# Nanobody mutants against ThiS

The target is the thiamine biosynthesis protein ThiS from Pseudomonadota: MRLEVNGTPQELRATTLSDLIDELGYEAACVATALNGHFVPLGLRGATPLSEGAKVEVLAPMQGG

The starting nanobody, numbered sequentially along its chain: QVQLQESGGGLVQPGGSLRLSCAASGLVSSILYMGWFRQAPGKEREFVAMIRWSGGRTDYADSVKGRFTISRDNGKNTVYLQMDSLKPEDTAVYYCAAYVSIRGPGGVEYTESSWGQGTQVTVSS

All structures and binding effects here are predictions, and experiments might show something different.

1. Consider R52H+E109W+T111A+S113I, which is predicted to weaken binding greatly. In the starting design, our first template, binder R52 hydrogen-bonds to the backbone of target G37, and binder T111 to target E57. Histidine has less reach and alanine has no hydroxyl, so both bonds may be lost, but the mutant has no reliable pose to check.

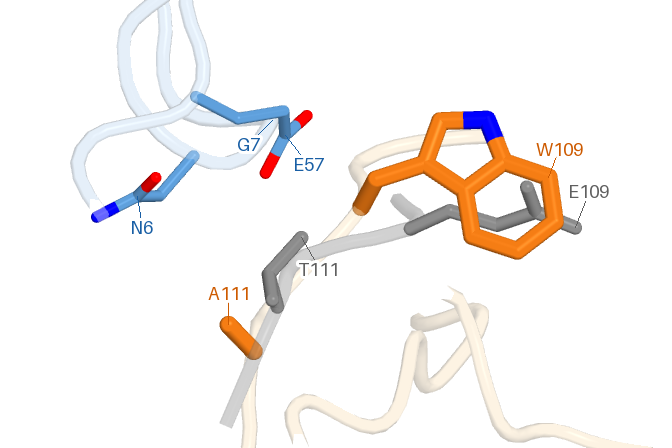
T111A and E109W laid onto the earlier pose, with old side chains gray, new ones orange, and target N6, G7 and E57 blue. Dashes in these pictures mark polar contacts in a single prediction; the discussion ignores those that don't recur across predictions.

2. As long as it carries Y33V+E109K, the binder is expected to fall far short of the template. Binder Y33, in CDR1, rests against target F39, E57 and L59, whereas binder E109 only grazes target G7. The mutant cannot be placed with confidence, though the missing ring is the likelier cause.

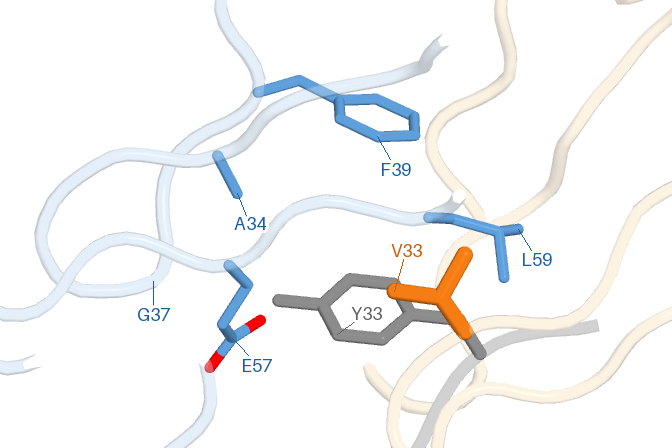
Y33V beside target F39, E57 and L59.

3. In simulations of the complex, the R52K+T111I mutant is predicted to bind more favorably than the template. Lysine keeps arginine's contacts with target G37 and F39. Isoleucine retains the backbone hydrogen bond to target N6 and now packs against target E57, which takes a hydrogen bond from binder Y33 instead. That rearrangement may explain the gain, though neither swap is tested alone. This becomes the template.

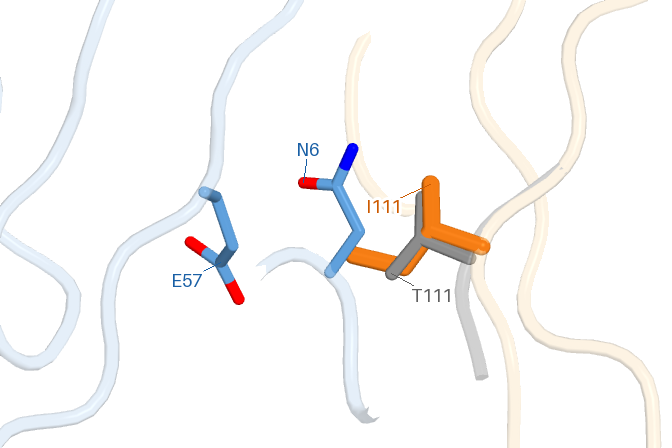
T111I with target N6 and E57.

4. With Y99Q+E109T, the binder may well hold the target far less avidly, according to the prediction. Binder Y99, in CDR3, lies against target L59 and hydrogen-bonds to the backbone of target A60. Glutamine is probably a poor partner for that leucine, but no dependable pose emerges.

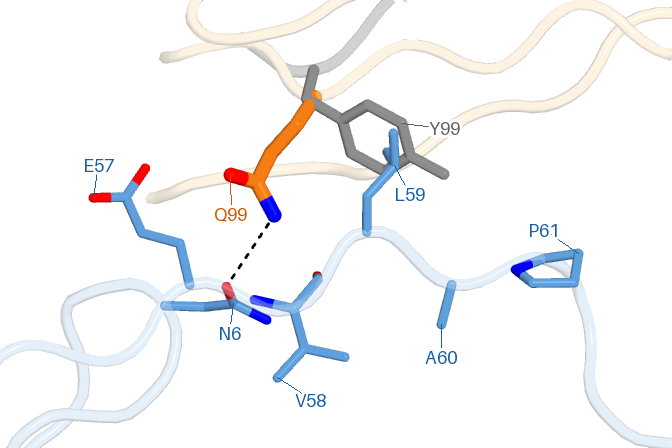
Y99Q near target L59, A60 and P61.

5. Consider K52L+D59W+V108F+Y110S, which sharply worsens predicted binding. Leucine cannot make lysine's hydrogen bond to target G37, and tryptophan may crowd target F39, where binder D59 sits. The two CDR3 positions have little contact to lose. With the mutant's placement uncertain, these remain guesses.

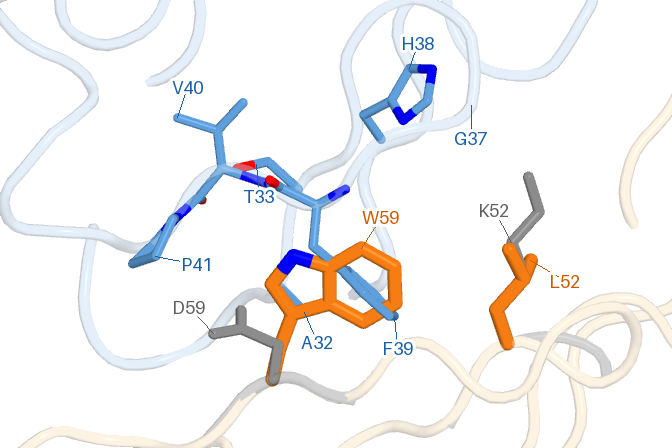
D59W and K52L laid onto the earlier pose, near target G37, F39 and P41.

6. As long as R57K+T58I+D59S+Y110I is included, the binder is predicted to trail the template badly. Binder R57 and D59 both lean on target F39, and binder T58 brushes it. Changing three consecutive CDR2 residues may disturb the surface holding that ring, although the modelled complex is too uncertain to show it.

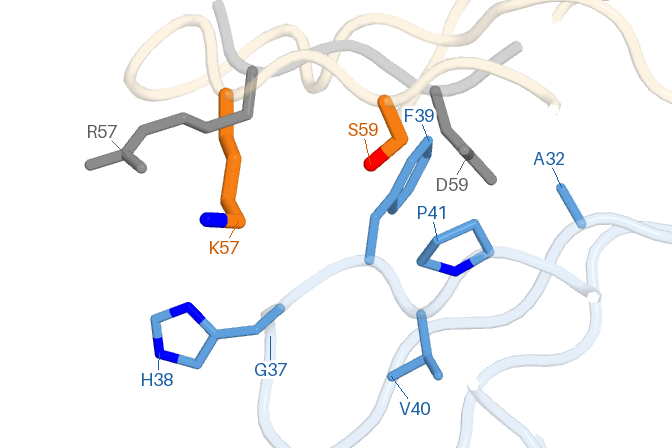
D59S and R57K around target F39 and P41.

7. In simulations, the R57N+Y99T+I111L mutant is computed to bind far less favorably than the template. The new side chains still meet target F39, L59 and E57, respectively. However, binder T99 lacks the hydrogen bond to target A60, and binder L111 loses the backbone bond to target N6. Those losses and threonine's smaller surface may all contribute.

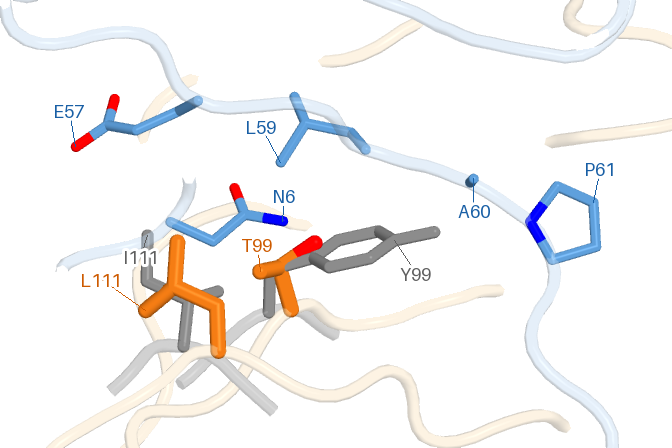
I111L and Y99T with target N6, E57, L59 and A60.

8. With Y33K+K52R+D59W+Y99S, the binder is expected to grip much more weakly. Binder R52 is already tolerated in the starting design, so suspicion falls on the other swaps. Both tyrosines covering target L59 give way to charged or small polar residues, and tryptophan adds bulk beside target F39. No clear binding mode is found.

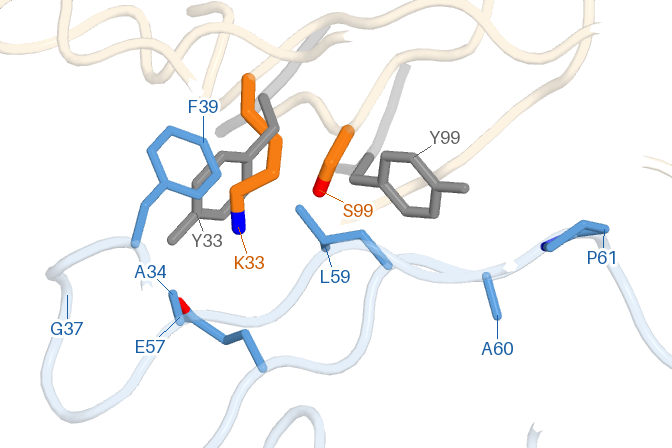
Y33K and Y99S laid onto the earlier pose, near target F39, E57 and L59.

9. Consider Y33H+Y99F, which weakens computed binding severely. Both positions stay aromatic, but lose the hydroxyls that bond to target E57 and A60, and histidine offers target F39 and L59 a smaller, more polar ring. The mutant finds no convincing pose, so aromatic character alone seems insufficient.

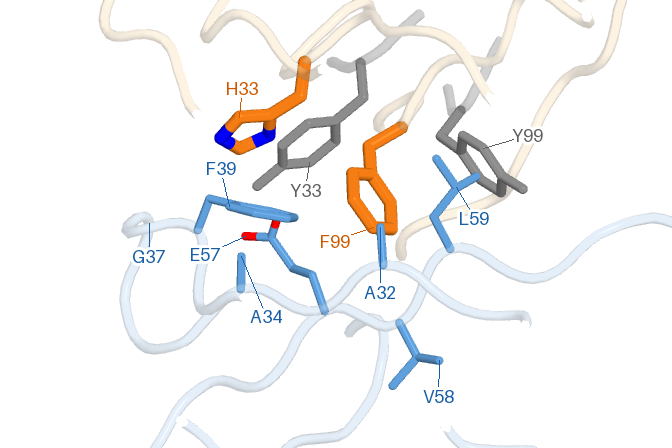
Y33H and Y99F facing target F39, E57 and L59.

10. As long as it has M50I+D59E+S113R, the binder is predicted to underperform the template by a wide margin. Binder M50 spans target F39 and L59, a reach that branched isoleucine may lack, and glutamate lengthens another side chain next to target F39. Without a trustworthy pose, the cause stays open.

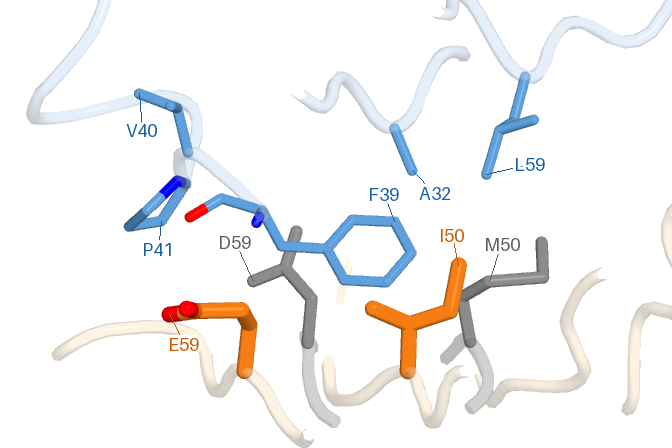
D59E and M50I with target F39, P41 and L59.

11. In the modelled complex, the S30R+L32K+I51L mutant is predicted to bind more favorably than the template. Binder L32 has no steady contact, but its replacement, K32, forms a salt bridge with target E57. Binder position 30 stays off the interface, and position 51 still only skims target F39. The charge pair is the likeliest explanation, though it is not isolated. All three swaps join the template.

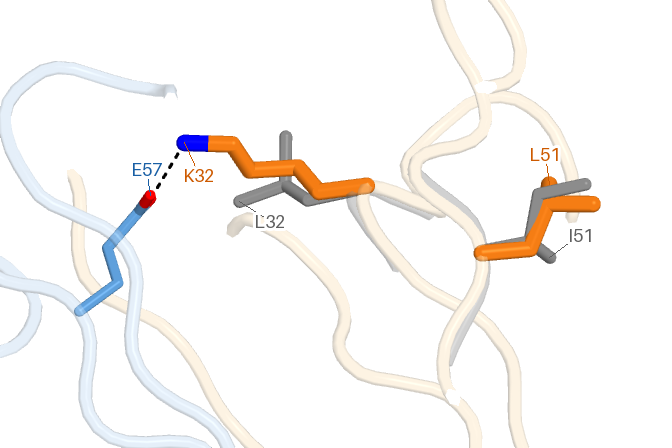
L32K and I51L, shown with target E57.

12. With Y33V+D59E+Y110F, predicted binding is far weaker than the template's. Valine again removes the ring that meets target F39, E57 and L59, and again the binder cannot be reliably positioned. Having binder K32 available does not rescue this combination, although the other two swaps may share the blame.

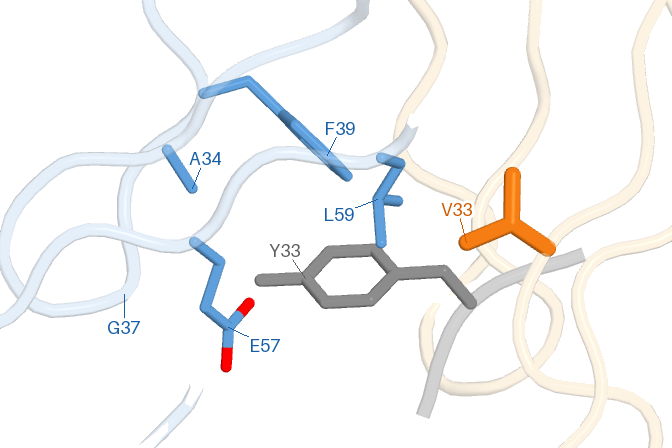
Y33V among target A34, F39, E57 and L59.

13. Consider T58L+Y99L, which is predicted to worsen binding. Binder position 58 remains marginal, while L99 packs against target V58 and L59 without the hydrogen bond to target A60. The neighbors adjust: binder Y33 trades target L59 for A34, and binder F37 and A97 pick up target L59. Here the repacking apparently fails to cover the losses.

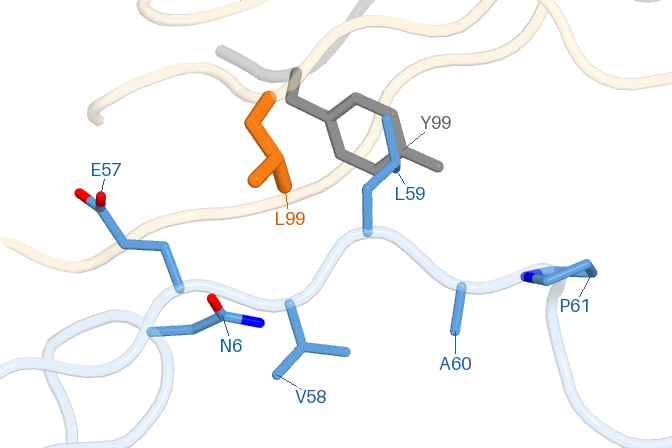
Y99L beside target V58, L59 and A60.

14. As long as Y33F+M50F+Y110I is present, the binder is expected to lag far behind the template. Binder F33 cannot hydrogen-bond to target E57, and a rigid ring at binder position 50 may fit poorly between target F39 and L59. The pose is too doubtful to separate these possibilities.

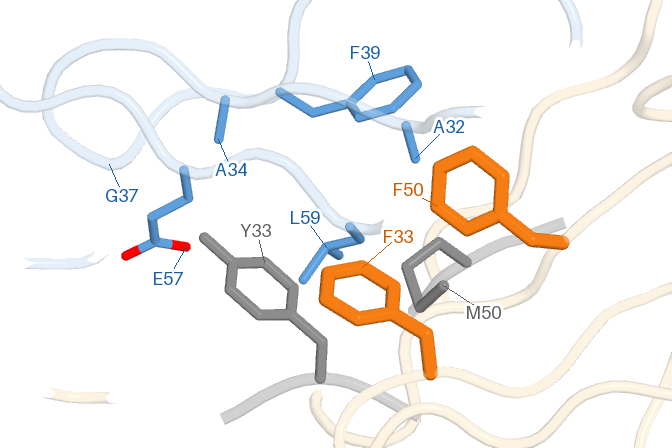
Y33F and M50F near target F39, E57 and L59.

15. In simulations, the K32N+K52L+V108Q+S113V mutant is predicted to bind much less favorably than the template. It gives up the lysines that make the salt bridge to target E57 and the hydrogen bond to target G37. These probably matter more than the peripheral CDR3 swaps, though no firm pose confirms it.

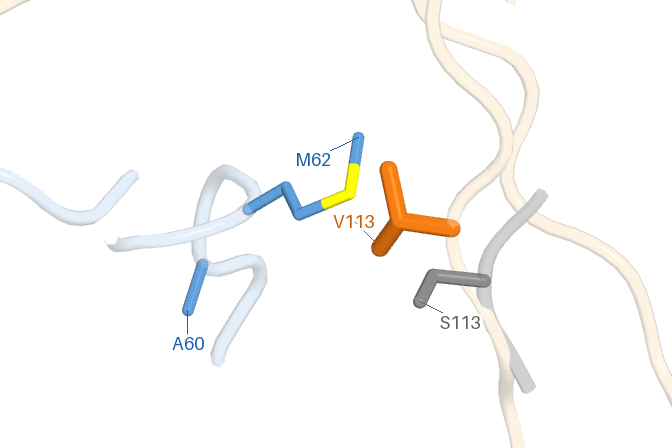
S113V with target A60 and M62.

16. With Y33W+R57A+Y99L+I111S, the binder is expected to hold the target more avidly than the template does. Binder W33 loses the hydrogen bond to target E57 but keeps tyrosine's packing partners and adds target A32, T33 and A34. Binder L99 gives up the bond to target A60 and lies against target E57 and L59. Binder S111 leaves target E57 and recovers the backbone bond to target N6, which the template has lost, while binder position 57 stays marginal. Since Y99L also appears in a losing mutant, its value may depend on neighbors such as the larger ring. All four swaps are kept.

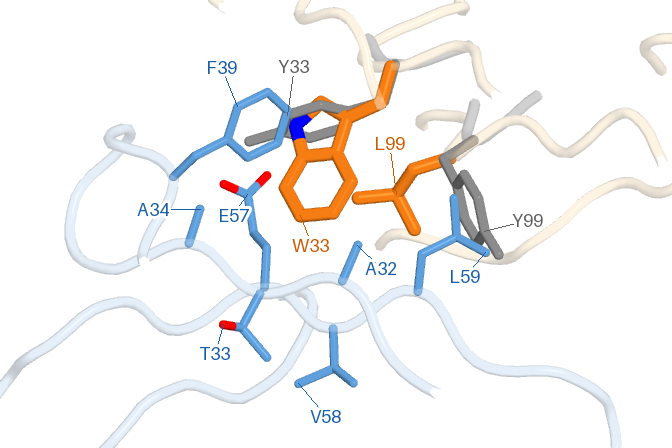
Y33W and Y99L with target A32, T33, A34, F39, E57 and L59.

The best design overall, predicted to bind far better than the start, carries S30R+L32K+Y33W+I51L+R52K+R57A+Y99L+T111S: QVQLQESGGGLVQPGGSLRLSCAASGLVSRIKWMGWFRQAPGKEREFVAMLKWSGGATDYADSVKGRFTISRDNGKNTVYLQMDSLKPEDTAVYYCAALVSIRGPGGVEYSESSWGQGTQVTVSS

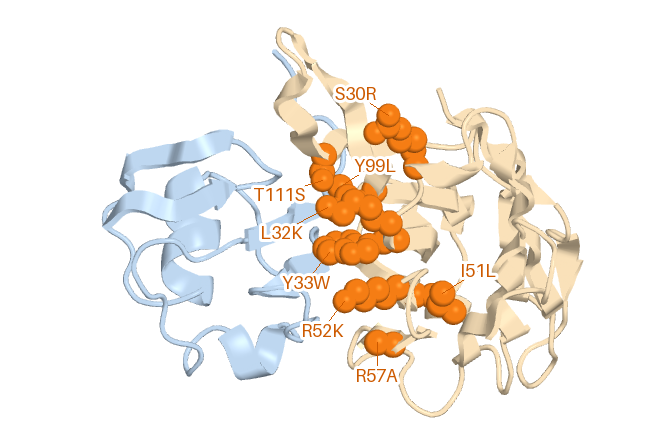
The final complex, with the target pale blue, the binder pale orange and side chains that differ from the start as orange spheres.

The predictions favor a binder that covers target F39 and L59 with broad nonpolar surfaces. At binder position 33 that means a large aromatic, tyrosine or, in the best design, tryptophan, with flexible M50 alongside. Binder position 99 suits tyrosine, or leucine in the company of W33. Framework residues F37, R45, F47 and W115, never varied here, extend the interface over target V31, A32, L59 and P61.

Around this core, the favored designs offer polar partners: binder K32 for target E57, and lysine or arginine at binder position 52 for the backbone of target G37. They all retain binder D59 beside target F39. Binder position 111 accepts threonine, isoleucine or serine, perhaps because its bond to target N6 uses the backbone.

The predictions disfavor mutants with anything smaller than tyrosine at binder position 33, polar nonaromatic residues at 99, leucine or histidine at 52, or replacements for M50 and D59. Every mutant combines several swaps, so each of these preferences is an inference.